Side-chain changes in a nanobody designed against pyrroloquinoline quinone biosynthesis protein D

The target, pyrroloquinoline quinone biosynthesis protein D from Hyphomicrobiales, is represented by this sequence: METSAKPRLPRGVKLRHDDVRQRWTLLAPERIFEVDGTAAAVLQLCDGERDLGRIVAELAARYNAPPAMIEKDVVAMLGDLEAKRVLDL

The starting binder is a nanobody of 120 residues: QVQLQESGGGLVQPGGSLRLSCAASGLTFFRYDGSWYRQAPGKERELVATTSSSDGSTQYADSVKGRFTISRDNAKNTVSLQMNSLKPEDTAVYYCNLKRPSFSKEYDYWGQGTQVTVSS

The predicted pose of the binder on its target:
């Protein structure tokens, strides 16, 4: 994945939160994915304006975690979602 | 592969303190909830404290509230338990648990345990 990529949810794909059950779902045409809180945090930054470097920096600061760990995890997650056609790079 | 190593257990007098530490490797640590469990002889394993990966919130068993503090350090891949004002009933083997919050139970890892003995 290029560092200049600006990930976004494609049209028809929505991230939803159920405050009562503290649960996140990614809603796509004819598909539903349950995601955990840290995955949801990544997806909330996929706004088509933030590049990978900025997403990684913001998450590393939020979680006080090594940027290299964050980057490797984010790249793997977004690559998987792109392959499933529920994320645009 | 995933490895969890507890440390910090030992023998201490009532009213004393110990700090347990759990060092993890081989996993994406920041995604895991961290917990400490304990098991006394002849008793079932019980949850002592947990800290959430998503927002850092903590929960404690009623028997340890105000005396024990769980913390995590994502930079060092550690979960720690500060145990103050220790009592004989705190005597147990303490286990570190790392669990990814999901509807699946596939990512649930346990340490080997560290003995804590509180005796006068």
């Amino acid at each position: 994945m290029e560092t200049s990529a600006k990930p976004r949810l494609p049209r028809g794909v929505k991230l939803r939160h159920d405050d009562v059950r503290q649960r996140w779902t990614l809603l796509a045409p004819e598909r539903i994915f349950e995601v955990d809180g840290t995955a949801a945090a990544v997806l909330q930054l996929c706004d088509g304006e933030r590049d990978l470097g900025r997403i990684v920096a913001e998450l590393a600061a939020r979680y006080n975690a090594p940027p290299a760990m964050i980057e490797k995890d984010v790249v793997a997650m977004l690559g998987d979602l792109e392959a499933k056609r529920v994320l645009d790079l | 592969q995933v490895q969890l190593q507890e440390s910090g257990g030992g023998l201490v007098q009532p009213g004393g303190s110990l700090r347990l530490s759990c060092a993890a490797s081989g996993l994406t640590f920041f995604r895991y909830d961290g917990s400490w469990y304990r098991q006394a002889p002849g008793k079932e394993r019980e949850l002592v404290a947990t800290t959430s990966s998503s927002d850092g919130s903590t929960q404690y068993a009623d028997s340890v509230k105000g005396r024990f503090t769980i913390s995590r350090d994502n930079a060092k891949n550690t979960v720690s338990l500060q145990m103050n004002s220790l009592k004989p009933e705190d005597t147990a083997v303490y286990y570190c648990n790392l669990k990814r919050p999901s509807f699946s139970k596939e990512y649930d890892y346990w340490g080997q345990g560290t003995q804590v003995t509180v005796s006068s």

The site spans the target's strand from Phe33 to Val35, the loop residue Asp36, the helix beginning at Gly37, and a mostly helical stretch from Arg62 to Leu81. Numbering is sequential along each chain and follows no antibody scheme. All structures and outcomes here are computed by a structural model, and though plausible they remain untested. Each step makes one or more swaps in the baseline, the best design so far, and is judged against it.

The first step is Phe29His in the binder's CDR1, where the phenylalanine only grazes the target's Met69. I would call it a heavy loser for predicted binding. The variant has no reliable pose. So slight a contact hardly explains this, and the phenylalanine may instead support the loop's shape in a way that the more polar histidine cannot.

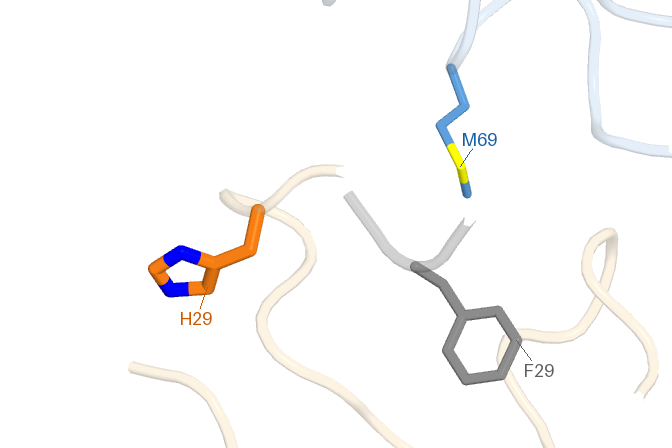
Phe29His laid onto the earlier pose near Met69, with the old side chain in gray, the new one in orange and target residues in blue. Only one of the repeated predictions is pictured each time, with dashes for its possible hydrogen bonds; some don't hold up in repeat predictions, and the text doesn't count them.

Arg100Tyr replaces a CDR3 arginine that forms a salt bridge with the target's Asp36. Given this swap, the model expects greatly diminished binding. It cannot place the variant with confidence, probably because a neutral ring offers the aspartate no complementary charge.

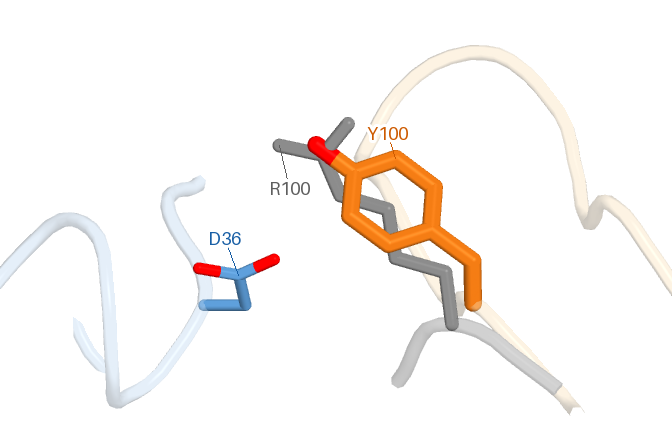
Arg100Tyr laid onto the earlier pose, with the target's Asp36.

The next step pairs Thr28Ile in CDR1 with Ser54Leu in CDR2. The threonine rests against the target's Asp73, and the serine against its Gly37. One would expect this variant to bind more weakly than the baseline. Ile28 touches both Asp73 and the target's Met69, Leu54 stays on Gly37, and the binder's Phe103 reaches the target's Val35. Both swaps trade a hydroxyl for hydrophobic bulk, which may suit these spots poorly, but this step cannot apportion the loss.

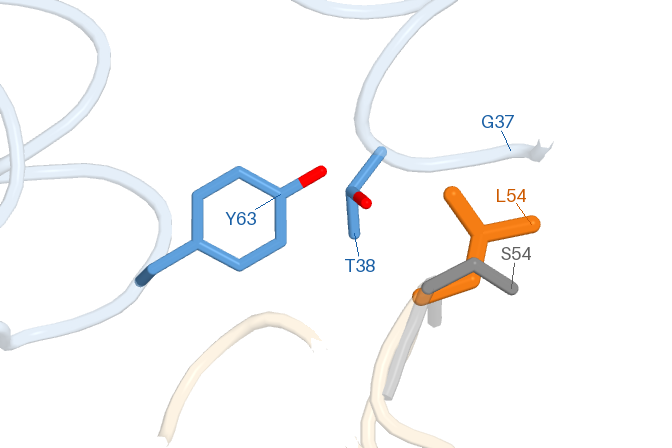
Ser54Leu with the target's Gly37, Thr38 and Tyr63.

Ser54Ile alone changes the serine lying against the target's Gly37. Per the model, binding moves sharply downward. No dependable pose emerges. A glycine lets a partner approach the backbone closely, and a large hydrophobic side chain may obstruct that approach.

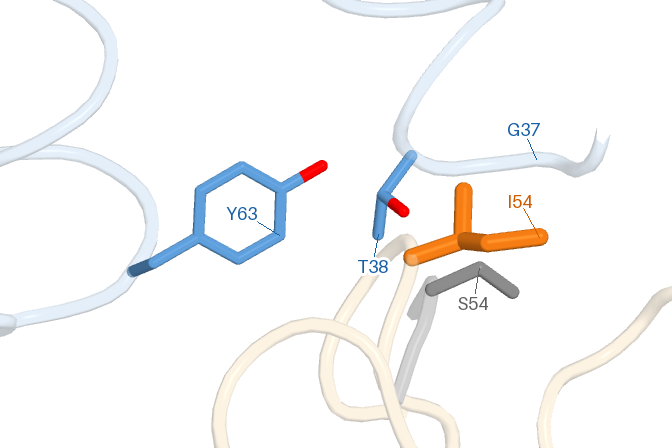
Ser54Ile with the target's Gly37, Thr38 and Tyr63.

Arg31Lys alters a CDR1 arginine that makes salt bridges with the target's Asp36 and Asp73 and hydrogen-bonds to its Thr38. I would call this a clear and large loss in predicted binding. The model finds no convincing arrangement of the complex. Since lysine keeps the charge, the position seems to need arginine's reach and its flat guanidinium group, which can donate hydrogen bonds in several directions.

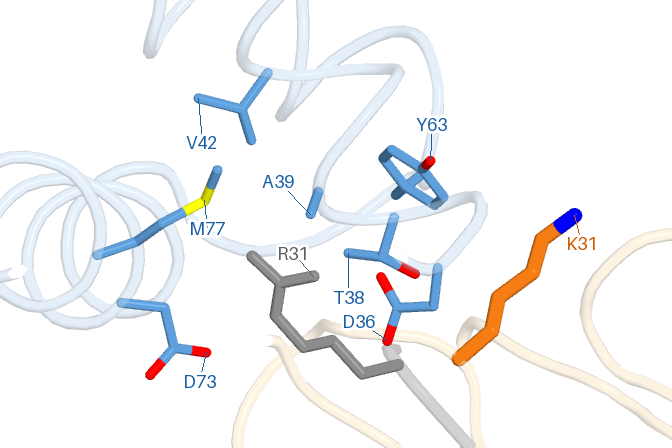
Arg31Lys among the target's Asp36, Thr38, Ala39, Val42, Tyr63, Asp73 and Met77.

Phe30Met and Arg31Ile together change that arginine and its CDR1 neighbour, which nestles among the target's Thr38, Tyr63, Met69, Ile70 and Asp73. With both swaps, the model expects much poorer binding. The pose is uncertain. An aromatic ring and a charged group disappear at once, and either loss could be responsible.

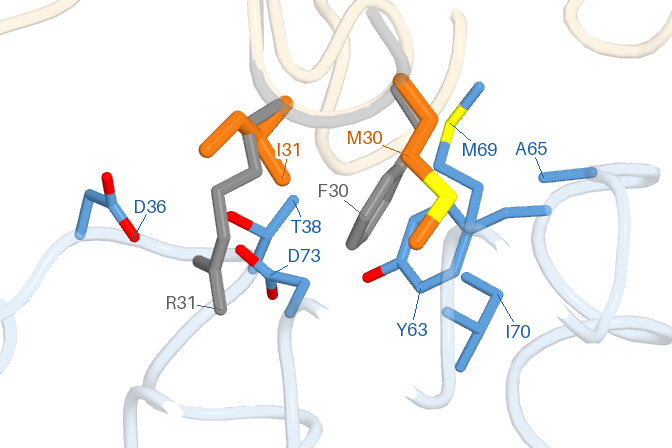
Phe30Met and Arg31Ile laid onto the earlier pose, with the target's Asp36, Thr38, Tyr63, Ala65, Met69, Ile70 and Asp73.

Thr28Ser comes with Gly34Ala, also in CDR1. The threonine leans on the target's Asp73, while the glycine has no lasting contact with the target. One would expect the variant to bind more tightly, and it becomes the baseline, with both swaps carried forward. Ser28 stays against Asp73 and adds a hydrogen bond to it, perhaps because its hydroxyl turns more freely without the methyl group. Ala34 makes no steady contact but could stiffen the binder, so neither swap can take sole credit.

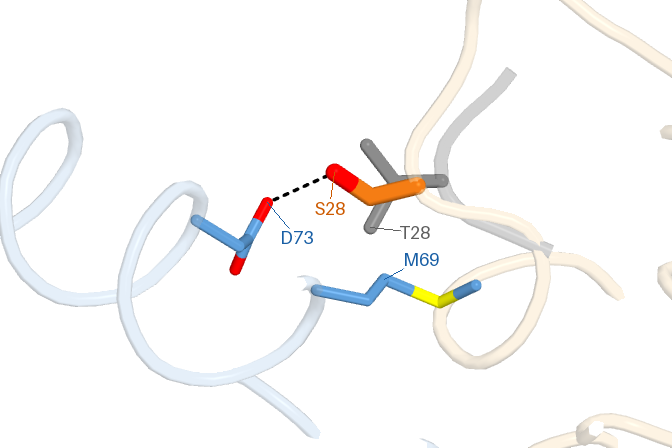
Thr28Ser with the target's Met69 and Asp73.

Ser102Ile changes a CDR3 serine that has no persistent contact with the target. Per the model, binding falls steeply. The isoleucine lies against the target's Glu34, Val35 and Asp36, and the binder's Phe30 gains the target's Ala65. Added contact is not necessarily favorable, and here a hydrophobic group may shield acidic residues from water without offering them a polar partner.

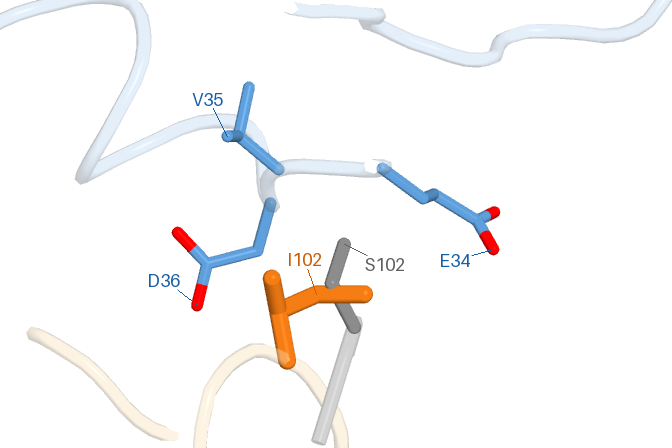
Ser102Ile with the target's Glu34, Val35 and Asp36, the old binder laid onto the new pose.

Phe30Ile acts alone on the binder ring held among the target's Thr38, Tyr63, Met69, Ile70 and Asp73. I would count it a major loser for modelled binding. The variant cannot be positioned reliably. Hydrophobicity alone appears insufficient, as a shorter, branched side chain probably cannot cover the surface that the flat ring does.

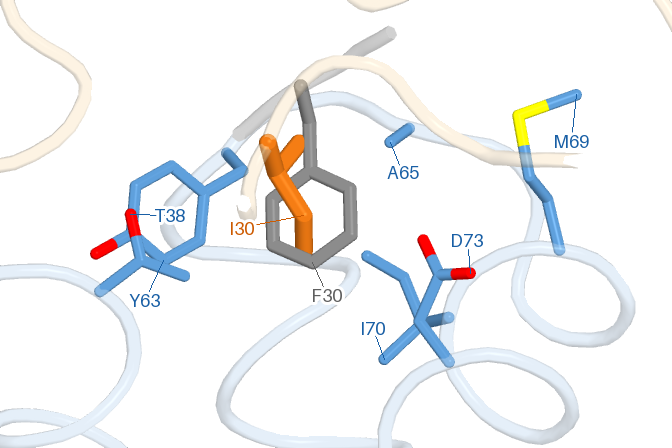
Phe30Ile among the target's Thr38, Tyr63, Ala65, Met69, Ile70 and Asp73.

Ser28Phe is combined with Lys105Arg in CDR3. The serine hydrogen-bonds to the target's Asp73, and the lysine has no regular partner on the target. Given these swaps, the model expects binding to be much diminished. Phe28 lies against the target's Lys72 and Asp73 without the hydrogen bond, while Arg105 likewise finds no partner. A bulky ring beside charged residues is the likelier cause, although the swaps are not separated.

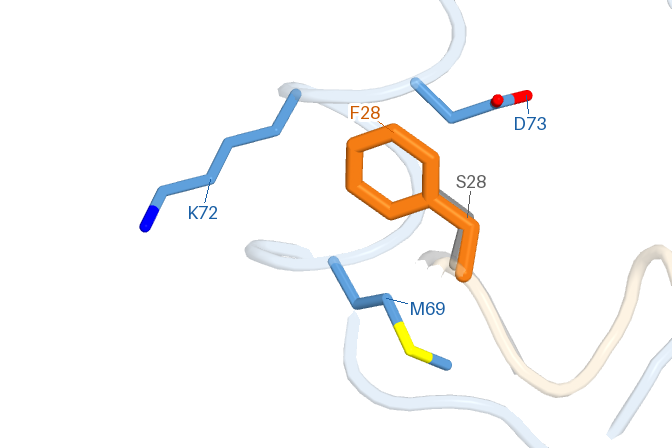
Ser28Phe with the target's Met69, Lys72 and Asp73.

Arg31Gln and Pro101Tyr change the binder arginine linking the target's Asp36, Thr38 and Asp73, and a CDR3 proline resting on Asp36. The variant would be expected to bind more weakly than the baseline. Gln31 keeps only a hydrogen bond to Asp73, and Tyr101 touches the target's Glu34. The binder's Ser28 and Phe30 no longer pack against Asp73 and gain the target's Met69 and Ala65 respectively, while its Ser102 bonds to the Asp36 backbone. The lost salt bridges plausibly outweigh these gains, but the tyrosine may also contribute.

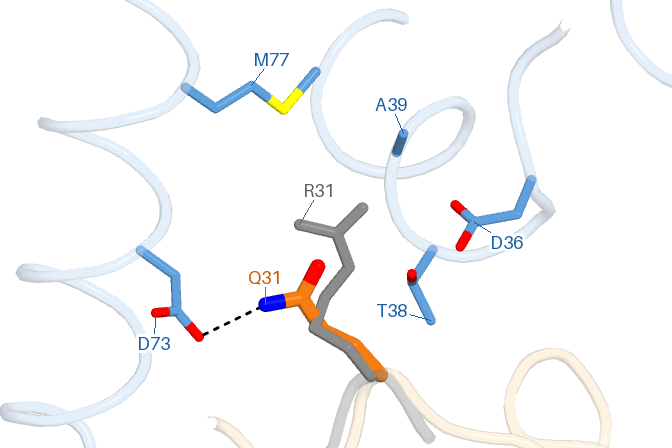
Arg31Gln with the target's Asp36, Thr38, Ala39, Asp73 and Met77.

Pro101Thr, by itself, replaces the proline on the target's Asp36. Per the model, binding moves upward, and the swap joins the baseline. The threonine scarcely touches Asp36, so the benefit seems indirect. The binder's Phe103 gains a backbone-to-backbone hydrogen bond with the target's Glu34, and its Phe30 reaches the target's Ala65. Its Arg31 gives up the salt bridge with Asp36 and bonds to the backbone of the target's Thr38. Removing proline's constraint may let CDR3 settle along the target strand.

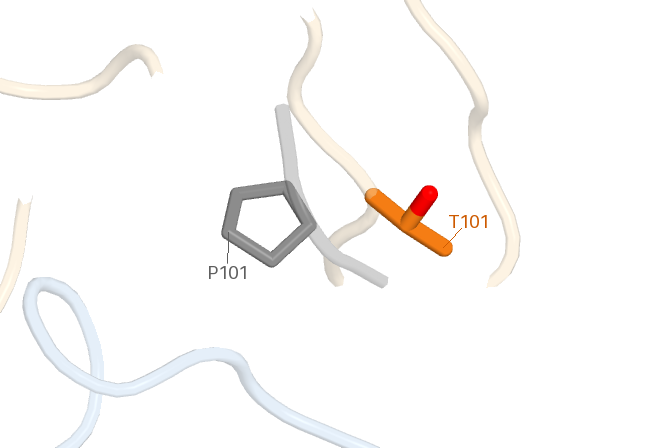
Pro101Thr, with the old binder laid onto the new pose and no target residue near enough to draw.

Thr101Gly removes the side chain that just brushes the target's Asp36. I would call it neutral for predicted binding, and the baseline keeps threonine. Glycine is similarly marginal to the interface. The binder's Arg31 regains its salt bridge with Asp36 and touches the target's Ala39 but loses its bond to the Thr38 backbone. Meanwhile the binder's Arg100 loses its bridge to Asp36 and its Ser102 bonds to that residue's backbone. These exchanges apparently balance, suggesting that the earlier gain owes more to losing proline than to gaining threonine.

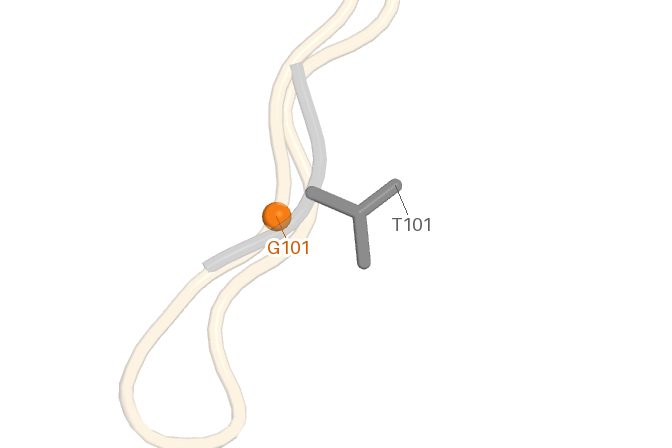
Thr101Gly, with no target residue near enough to draw.

Ser54Leu is now made alone, at the serine facing the target's Gly37. Given this swap, the model expects diminished binding. Leucine still meets Gly37, and the binder's Ser104 gains a hydrogen bond to the backbone of the target's Glu34. The contacts do not explain the decline, though it fits the idea that large hydrophobic residues sit poorly here.

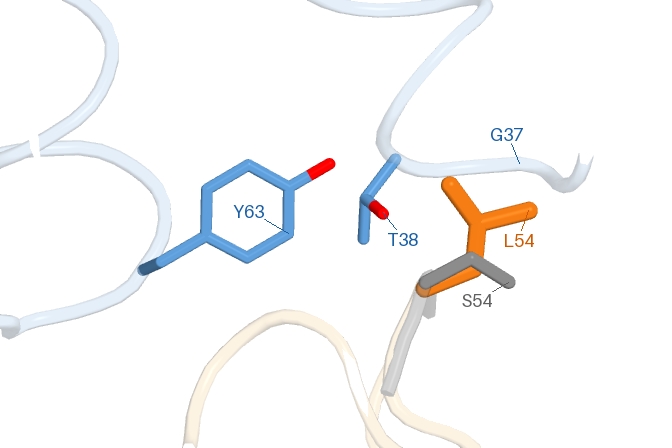
Ser54Leu with the target's Gly37, Thr38 and Tyr63.

Arg100Trp replaces the CDR3 arginine paired with the target's Asp36. One would expect far weaker binding than the baseline's. As with tyrosine, there is no trustworthy pose. Lost charge and added aromatic bulk could both matter, particularly since the Thr101Gly variant loses this salt bridge without evident cost.

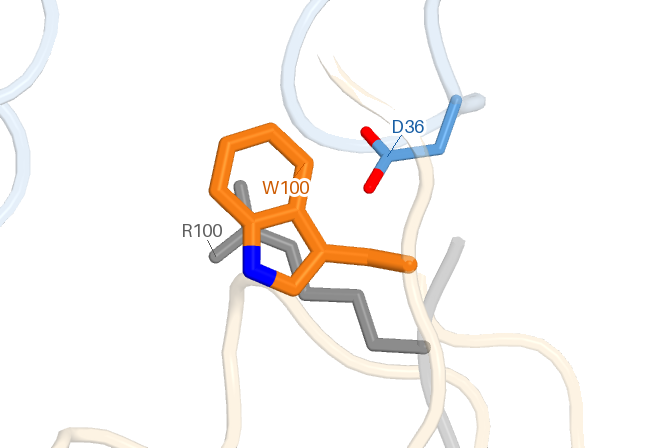
Arg100Trp with the target's Asp36.

Arg31Gly is paired with Phe103Tyr in CDR3. In the current baseline the arginine engages the target's Thr38 and Asp73. The phenylalanine sits among the target's Phe33, Val35, Ala39, Met77 and Leu81, its backbone bonded to that of Glu34. Per the model, binding drops a long way. No pose is well supported. Losing the arginine could suffice, judging from Arg31Lys, so the cost of a hydroxyl in this hydrophobic pocket remains unknown.

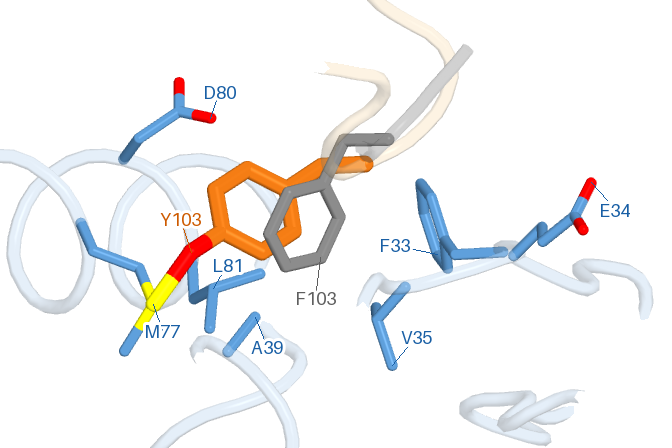
Phe103Tyr among the target's Phe33, Glu34, Val35, Ala39, Met77, Asp80 and Leu81.

Ser54Thr adds a methyl group to the serine against the target's Gly37. I would call it neutral for predicted binding, and the baseline keeps serine. Threonine preserves the Gly37 contact. It is branched like isoleucine, so size or polarity probably matters more here than branching.

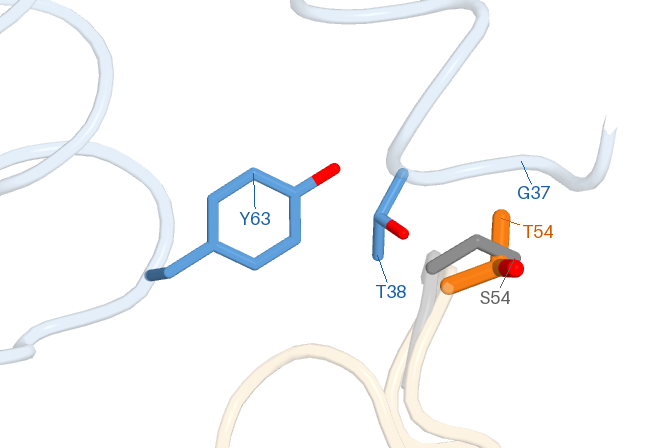
Ser54Thr with the target's Gly37, Thr38 and Tyr63.

The best design overall carries Thr28Ser, Gly34Ala and Pro101Thr. It has a confidently modelled interface and is predicted to bind far better than the starting nanobody.

Its sequence is: QVQLQESGGGLVQPGGSLRLSCAASGLSFFRYDASWYRQAPGKERELVATTSSSDGSTQYADSVKGRFTISRDNAKNTVSLQMNSLKPEDTAVYYCNLKRTSFSKEYDYWGQGTQVTVSS

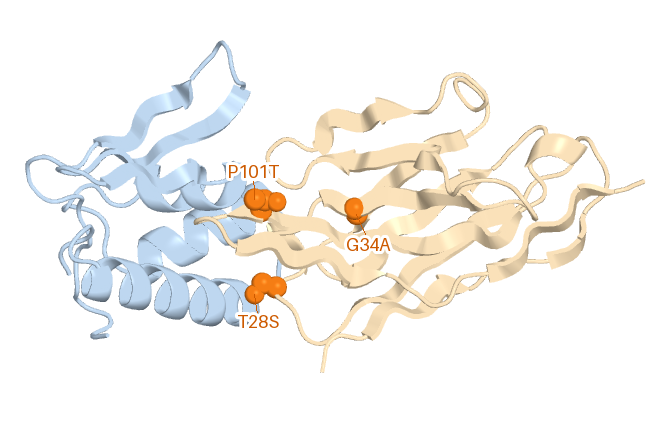
The final complex, with the target in pale blue, the binder in pale orange and the side chains that differ from the start as orange spheres.

For this target, the predictions favor an interface carried by the binder's Phe30, Arg31, Arg100 and Phe103. Position 30 suits an aromatic ring against the target's Tyr63, Ala65, Met69 and Ile70. Position 31 suits arginine specifically, reaching the target's Thr38 and Asp73, and position 100 suits arginine facing its Asp36. Phe103 occupies the hydrophobic pocket by the target's Phe33, Met77 and Leu81, although no swap tests it alone. The binder's framework residues Asn74 and Ala75, never varied, hydrogen-bond to the backbone of the target's Tyr63 and Asn64.

Around these anchors, the predictions favor keeping Phe29 and using small side chains in the binder: serine at 28 beside the target's Asp73, accompanied by alanine at 34, serine or threonine at 54, threonine or glycine at 101, and serine at 102. They argue against large hydrophobic residues beside the target's Gly37 or its acidic groups, even where these add contacts, and against replacing Phe30 or either arginine.